# A nanobody against a RelE/StbE family toxin

The target was a RelE/StbE family addiction module toxin, or possibly one domain of it, from Gammaproteobacteria incertae sedis.

Target sequence: MAWKIKFSARLKKDFRRIGAQQLLKIKAYLEKVKALDNPRKLGKPLKSRFKGLWRYRVGDYRLVCEIQDQDLIVLVVRVASRKEVYNR

Starting nanobody, numbered sequentially along the chain: QVQLQESGGGLVQAGGSLRLSCAASGTDSGFYLMGWYRQAPGKQREWVAGILTTGRLNYADFVKGRFTISRDNAKNTVFLQMNSLKPEDTAVYYCNREKPGTSPDDGPWGKGTQVTVSS

Modelled complex:
Amino acid sequence: MAWKIKFSARLKKDFRRIGAQQLLKIKAYLEKVKALDNPRKLGKPLKSRFKGLWRYRVGDYRLVCEIQDQDLIVLVVRVASRKEVYNR
Amino acid sequence: QVQLQESGGGLVQAGGSLRLSCAASGTDSGFYLMGWYRQAPGKQREWVAGILTTGRLNYADFVKGRFTISRDNAKNTVFLQMNSLKPEDTAVYYCNREKPGTSPDDGPWGKGTQVTVSS
Repeated sequence: MAWKIKFSARLKKDFRRIGAQQLLKIKAYLEKVKALDNPRKLGKPLKSRFKGLWRYRVGDYRLVCEIQDQDLIVLVVRVASRKEVYNR
Repeated sequence: QVQLQESGGGLVQAGGSLRLSCAASGTDSGFYLMGWYRQAPGKQREWVAGILTTGRLNYADFVKGRFTISRDNAKNTVFLQMNSLKPEDTAVYYCNREKPGTSPDDGPWGKGTQVTVSS
């Protein structure tokens, strides 16, 4: 069974802040995640009030995802700058 | 901008129950946690429970199954069912909408609803 990457419809605002070169890096990274037997071999879990979400780091950005094991989907729900305000 | 309104607080005897509501209005976009926080006099505001946009529920450890968060998406409303209340639960309860990677201090906060638990 192969994993699929999907993007939440709610990402529209997030994508407006990202340049084309950074989008290419994000897409290339997600192809690596898609190729893994276990998408959790990269990235780290979020904790506390955001427990259940997964985070990947790509350059200056963080990809917040929900990994849906039953459907084999890595759902990207947010793309945010890794500035200190966002790195809690 | 999202505007939040809490309701359902009140005075209740220890062991009793209350159901808090948080109605959201205004512009609503992105992925977020709709969360409940509380603040007792002289104490810092603390997180209680939250529901993610995907429906996942998370609770602070002190809740210990006494509170249940739920959501009515049709009405854009989040509820906190509070059972087995203790005097230590006395606080103003706030709801907040928080995005991953930001501080809860940045969110839209409601005005709060007072919960008072008498012994």

All structures and outcomes here are computed predictions, and none has been tested by experiment.

## CDR2 and the target's loop around Phe50

The first design combined L52F in CDR2 with T102S and S103N in CDR3. The binder's Leu52 had packed against target Phe50 and Leu53, Thr102 had grazed target Arg49, Arg78 and Val85, and Ser103 had made no lasting contact. This binder was predicted to be a stronger hit than the starting nanobody and became the parent sequence.

Phe52 kept leucine's partners, Ser102 formed a backbone hydrogen bond to target Arg49, and Asn103 brushed target Arg49 and Tyr86. An aromatic ring may cover the hydrophobic patch more fully, although no substitution could be credited individually.

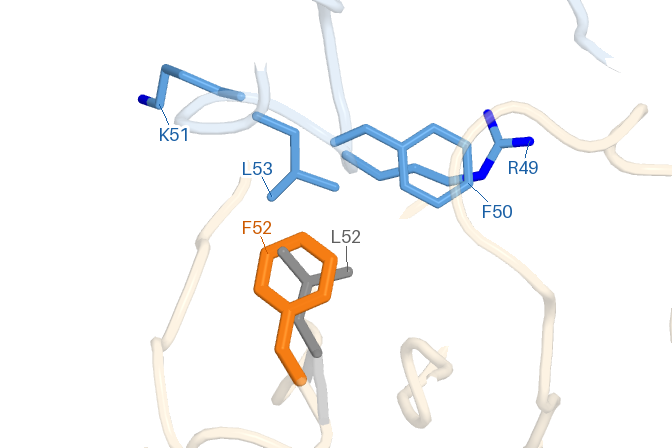
L52F beside target Phe50 and Leu53, with the old side chain in gray, the new one in orange and target residues in blue. Here and below, any dashes link polar atoms that lie close in one sampled model; the text counts only contacts that most of the models share.

The next design carried G30W, R56Y and N103E. The backbone of binder Gly30 had hydrogen-bonded to target Arg10, and Asn103 had made only light contacts. Binder Arg56 had rested against target Gly52, formed a salt bridge with Glu66 and hydrogen-bonded to the Ile67 backbone. The nanobody was now predicted to bind far less readily. It could not be placed reliably on the target, so losing the arginine's interactions and crowding position 30 remained only candidate causes.

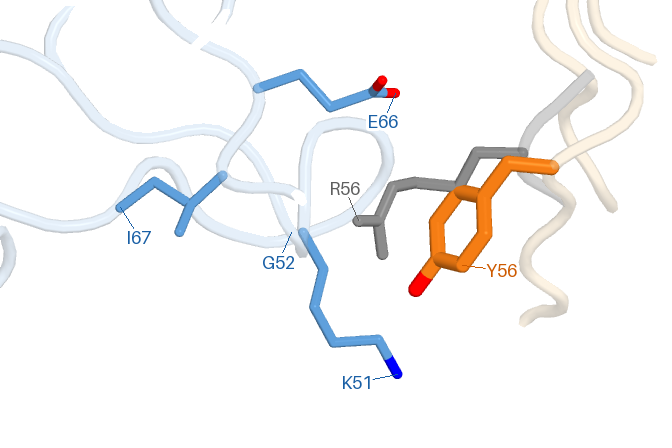
R56Y, laid onto the parent's pose, near target Gly52, Glu66 and Ile67.

## CDR1 and the surface around target Arg10 and Val77

F31Y and F52R replaced the binder rings that had packed against target Val77 and against target Phe50 and Leu53, respectively. The predictions signalled a loss of affinity. Tyr31 lay against target Arg10 instead. Arg52 kept the old packing, hydrogen-bonded to the backbone of target Arg49 and Lys51, and formed a salt bridge with Glu66. These additions may not have repaid the cost of putting polar groups on a hydrophobic surface.

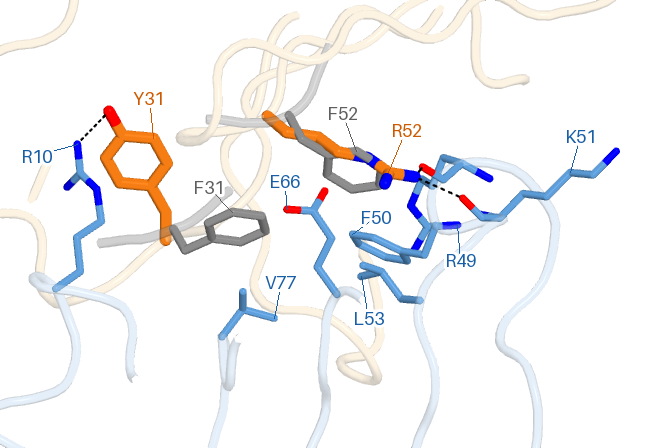
F52R and F31Y with target Arg10, Phe50, Leu53, Glu66 and Val77.

F31L changed only the binder residue resting on target Val77. The result was a weaker predicted hit than the parent sequence. Leu31 still reached Val77, but binder Gly30 lost its hydrogen bond to target Arg10. The larger, flatter phenylalanine may position CDR1 better.

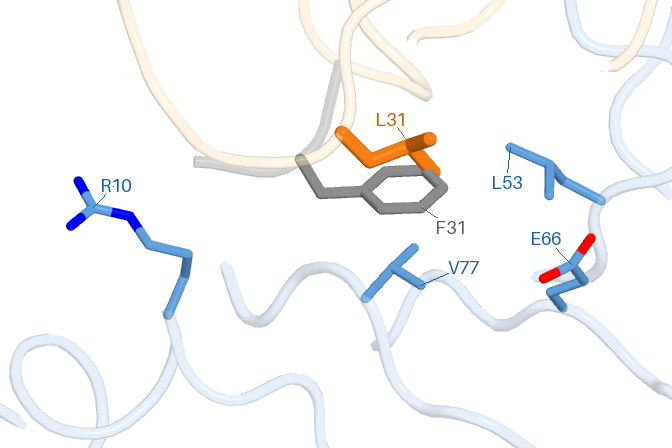
F31L among target Arg10, Leu53, Glu66 and Val77.

S29E and G30R altered binder Ser29, which had skimmed target Arg10, and Gly30, which had hydrogen-bonded to it. With this pair, the nanobody was expected to bind less readily. Glu29 took over the backbone hydrogen bond, while Arg30 lay against target Lys13, bringing positive charges together. CDR3 also lost contacts with target Arg49, Phe50 and Tyr86. Charge repulsion may have disturbed the fit.

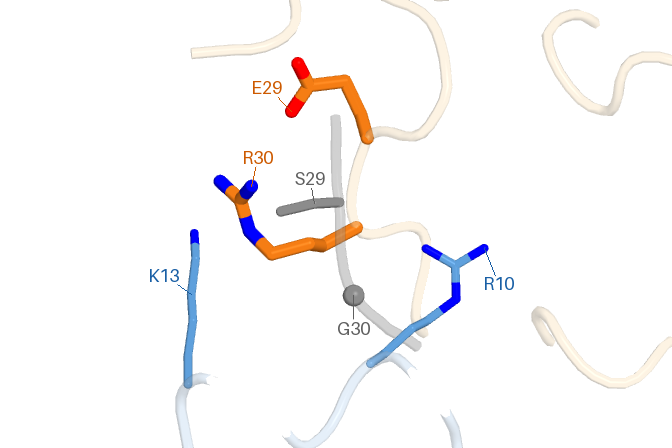
G30R and S29E beside target Arg10 and Lys13.

## Between target Arg49 and Glu66

R56E and N103Y replaced the binder arginine paired with target Glu66 and the asparagine that brushed target Arg49 and Tyr86. The calculation pointed to a large loss of affinity and gave no dependable binding orientation. Glu56 could plausibly have repelled Glu66. However, both designs that removed Arg56 also changed Asn103, so the arginine's role was never isolated.

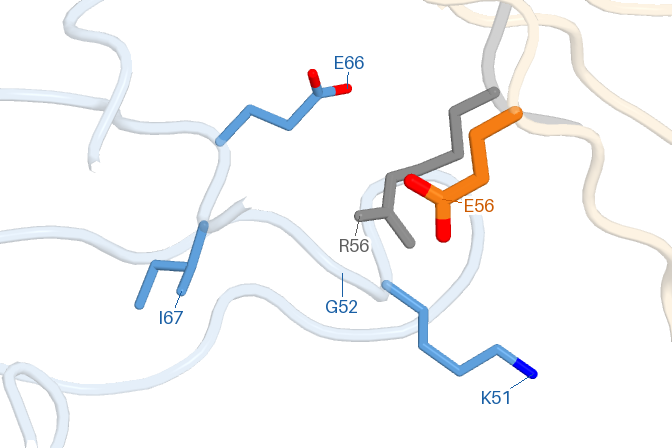
R56E, laid onto the parent's pose, near target Gly52, Glu66 and Ile67.

L33I and D106S were tested together. Binder Leu33 had packed against target Arg49 and Phe50, whereas Asp106 had no persistent partner. This design was a stronger predicted hit and became the parent sequence.

Ile33 packed only against Phe50, and Ser106 still made no regular contact. Binder Phe31 regained a contact with target Leu53 that the first design had lost, while Gly30 lost its bond to target Arg10. The branched isoleucine may have seated CDR1 differently, but the contacts did not clearly explain the gain.

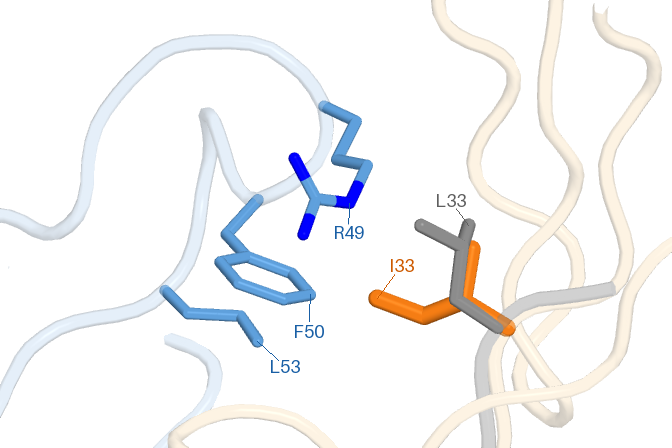
L33I beside target Arg49, Phe50 and Leu53.

G30L and T54S changed binder Gly30, now only grazing target Arg10, and Thr54, which both packed against and hydrogen-bonded to target Glu66. The nanobody was predicted to bind about as before, and the parent sequence was retained.

Leu30 formed a backbone hydrogen bond to Arg10, and Ser54 kept the bond to Glu66. Binder Tyr32 gained contacts with target Glu66 and Leu75, but Phe31 left target Leu53 and Val77, and Tyr37 lost a hydrogen bond to target Arg49. Gains and losses apparently balanced.

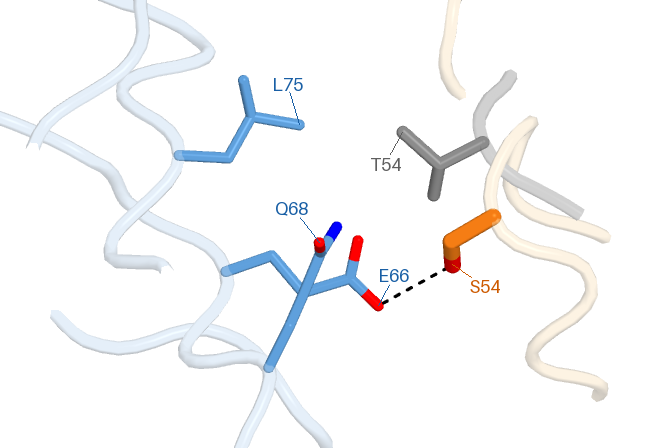
T54S near target Glu66, Gln68 and Leu75.

Another design combined N58S, E98D and P104F. Binder Asn58 had hydrogen-bonded to the backbone of target Arg49 and Lys51 and packed against Lys51. Glu98 had lain against target Arg49 and Phe50, forming a salt bridge with the arginine, which Pro104 touched lightly. Modelled affinity fell.

The binder shifted on the target. Asp98 preserved the salt bridge and Phe104 made only glancing contacts, but Ser58 no longer reached Lys51. The shorter side chains at 58 and 98 may have fitted the target's loop less well.

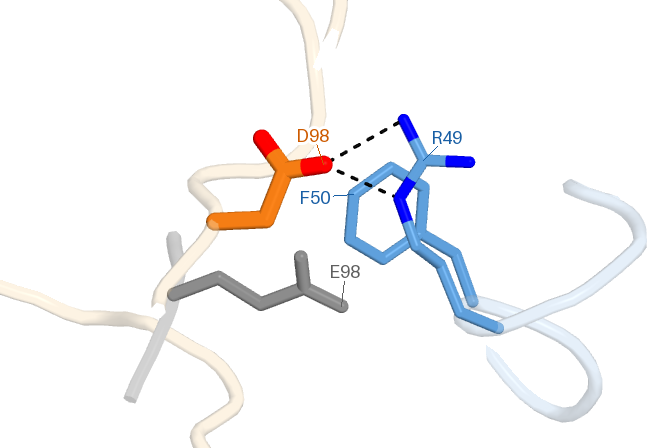
E98D beside target Arg49 and Phe50.

P100V replaced the binder proline that packed against target Leu53 and Val64 and made a backbone hydrogen bond to Arg78. This binder was predicted to be a weaker hit than the parent sequence. Val100 kept those contacts and added target Phe50, although binder Phe31 lost target Leu53. Proline's ring restricts the backbone, so its value may lie in holding CDR3 in shape.

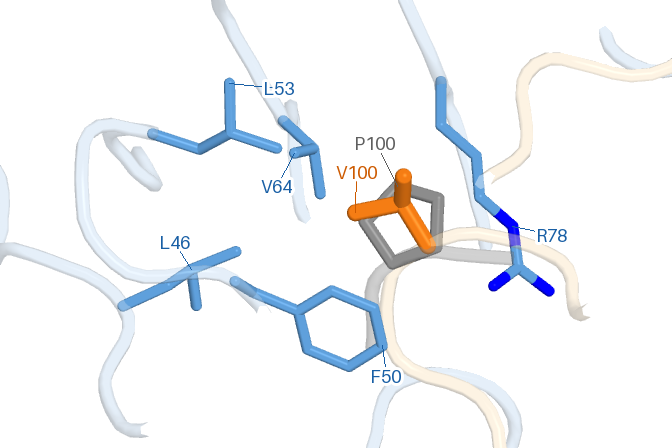
P100V among target Phe50, Leu53, Val64 and Arg78.

N58F removed the binder amide that hydrogen-bonded to the backbone of target Arg49 and Lys51. The nanobody was expected to bind far less readily, and no reliable complex emerged. Phenylalanine is bulkier and its side chain cannot make these bonds. Together with the earlier serine design, this suggested a need for a polar group with asparagine's reach.

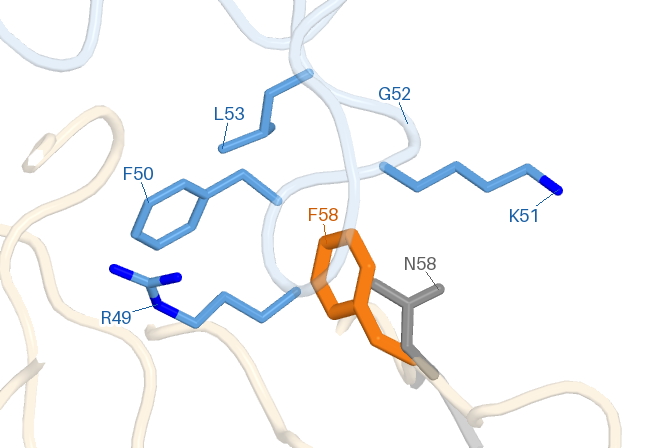
N58F beside the target stretch from Arg49 to Leu53.

## CDR3 and the surface around target Val64

G101L added a side chain where binder Gly101 had only skimmed target Phe50, Arg78 and Val85. The predictions indicated a gain in affinity, and this design became the parent sequence.

Leu101 packed against target Leu46, Arg55, Val64 and Val85, while binder Gly30 and Thr53 regained contact with target Arg10. Leucine probably filled a largely hydrophobic space that glycine had left empty. Arginine can line such a space because the stem of its side chain is nonpolar.

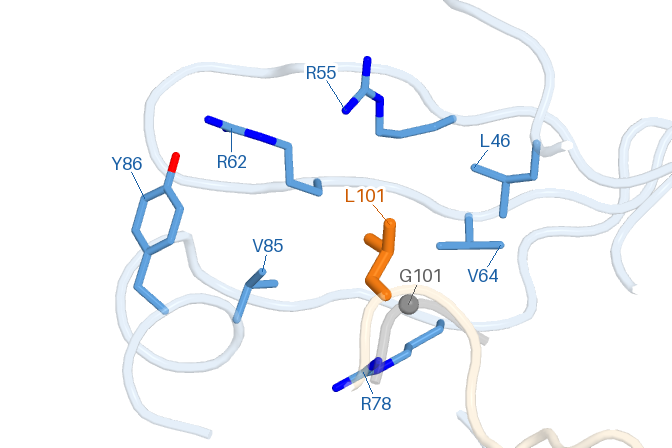
G101L among target Leu46, Arg55, Val64 and Val85.

K99A shortened a binder lysine that made slight contact with target Phe50 and Arg78. Its predicted binding was comparable to that of the parent sequence, and it was not carried forward. Ala99 brushed the same residues, suggesting that the long, charged side chain contributed little overall.

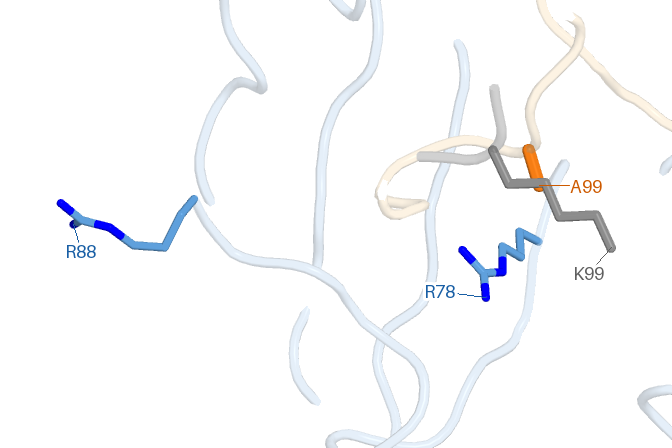
K99A near target Arg78 and Arg88.

## CDR1 and CDR2 at target Phe50 and Glu66

F52Y added a hydroxyl to the binder ring lying against target Phe50 and Leu53. The nanobody was now predicted to bind far less readily. Tyr52 kept the packing and hydrogen-bonded to the backbone of target Arg49, Phe50 and Lys51, while binder Arg56 lost its own bond to the Lys51 backbone.

The contacts alone did not account for so large a drop. Burying a hydroxyl may have been costly, or it may have displaced the arginine. As with F52R, new hydrogen bonds from this position did not mean a better design.

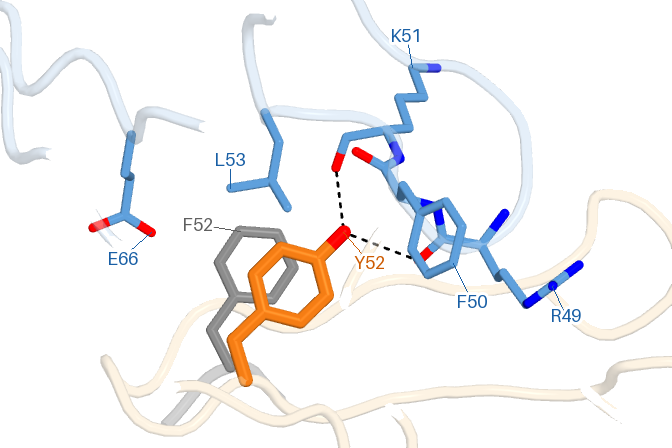
F52Y with target Arg49, Phe50, Lys51 and Leu53.

I33Q and T54H replaced the binder isoleucine on target Phe50 and the threonine hydrogen-bonded to target Glu66. The computed outcome was a large loss of affinity. Gln33 still touched Phe50 and bonded to the target's Arg49 backbone. His54 packed against target Glu66 and Leu75 without the hydrogen bond, and binder Trp47 and Arg56 also lost contacts. Either a polar group on Phe50 or the missing hydroxyl at 54 could have been responsible.

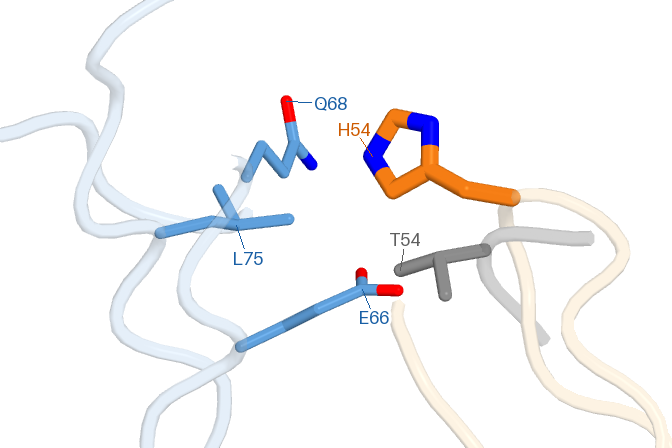
T54H near target Glu66, Gln68 and Leu75.

## CDR3 near target Leu46 and Val85

L101F enlarged the binder residue nestled among target Leu46, Arg55, Val64 and Val85. It gave a weaker predicted hit than the parent sequence. Phe101 kept those partners, added target Arg62 and formed a backbone hydrogen bond with target Tyr86. The contacts offered no clear explanation, though a rigid ring may fit this space less well than leucine.

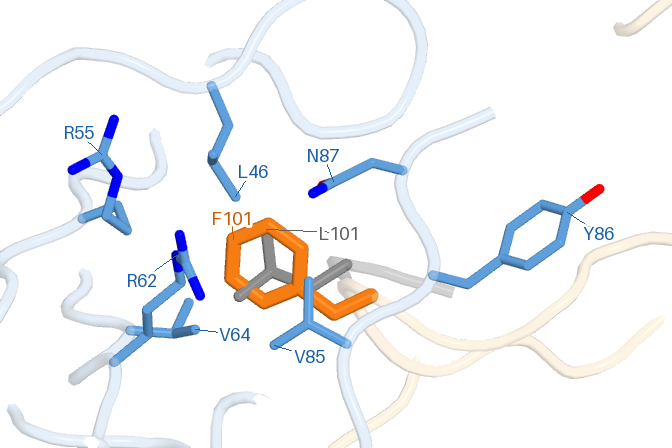
L101F among target Leu46, Arg55, Arg62, Val64, Val85 and Tyr86.

F31Y was then paired with L101F. In the parent sequence, Phe31 had packed against target Leu53 and Val77, and Leu101 against target Leu46, Arg55, Val64 and Val85. This nanobody was predicted to bind less readily.

Tyr31 hydrogen-bonded to target Glu66 but left Leu53. Phe101 gained contacts with target Phe50, Arg78 and Tyr86, while binder Pro100 lost Phe50 and Gly30 lost target Arg10. Tyrosine evidently did not offset the cost of L101F.

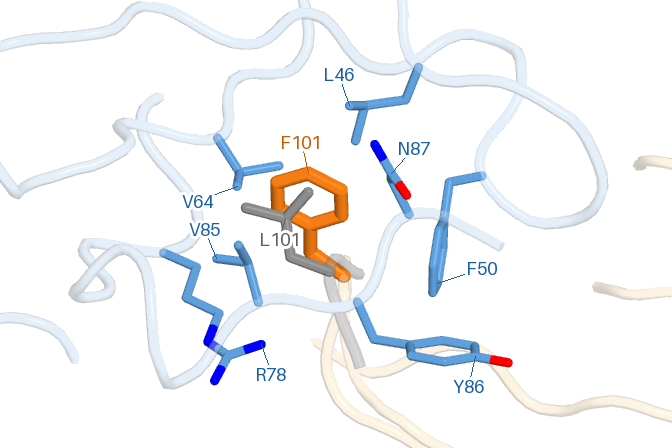
L101F with target Leu46, Phe50, Val64, Arg78, Val85 and Tyr86.

## The interface as a whole

The best design carried L33I, L52F, G101L, T102S, S103N and D106S. It was predicted to bind far better than the starting nanobody, with moderate confidence in the modelled interface.

Final sequence: QVQLQESGGGLVQAGGSLRLSCAASGTDSGFYIMGWYRQAPGKQREWVAGIFTTGRLNYADFVKGRFTISRDNAKNTVFLQMNSLKPEDTAVYYCNREKPLSNPDSGPWGKGTQVTVSS

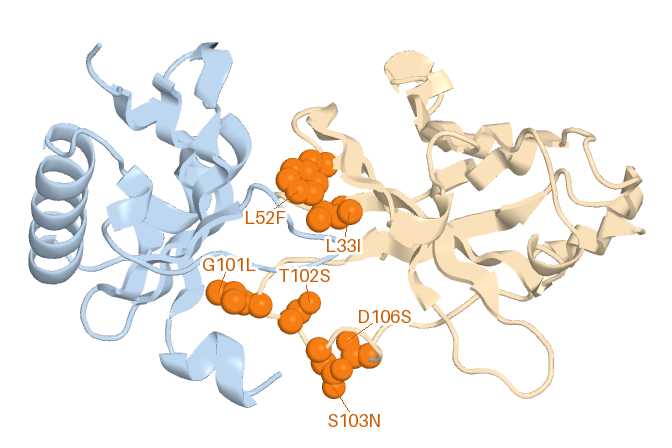
The final complex, with the target in pale blue, the binder in pale orange and side chains that differ from the start as orange spheres.

The predictions favored a closely fitted, nonpolar center. Binder Phe31, Ile33, Phe52 and Pro100 covered target Phe50, Leu53, Val64 and Val77, and Leu101 extended that cover to target Leu46 and Val85. Shape mattered, since phenylalanine outperformed leucine at 31, leucine outperformed both glycine and phenylalanine at 101, and proline outperformed valine at 100.

Around this center, the favored designs kept specific polar partners. Binder Asn58 and Arg56 bonded to the backbone of the target's loop, a small hydroxyl-bearing residue at 54 met target Glu66, and Glu98 paired with target Arg49, supported by framework Tyr37 and Trp47. Position 99 tolerated alanine.

The predictions argued most directly against a polar group at binder position 52 and an aromatic ring at 58. Evidence from combined substitutions also cautioned against replacing Arg56, making position 33 polar, putting histidine at 54, or placing a positive charge at 30 beside target Lys13.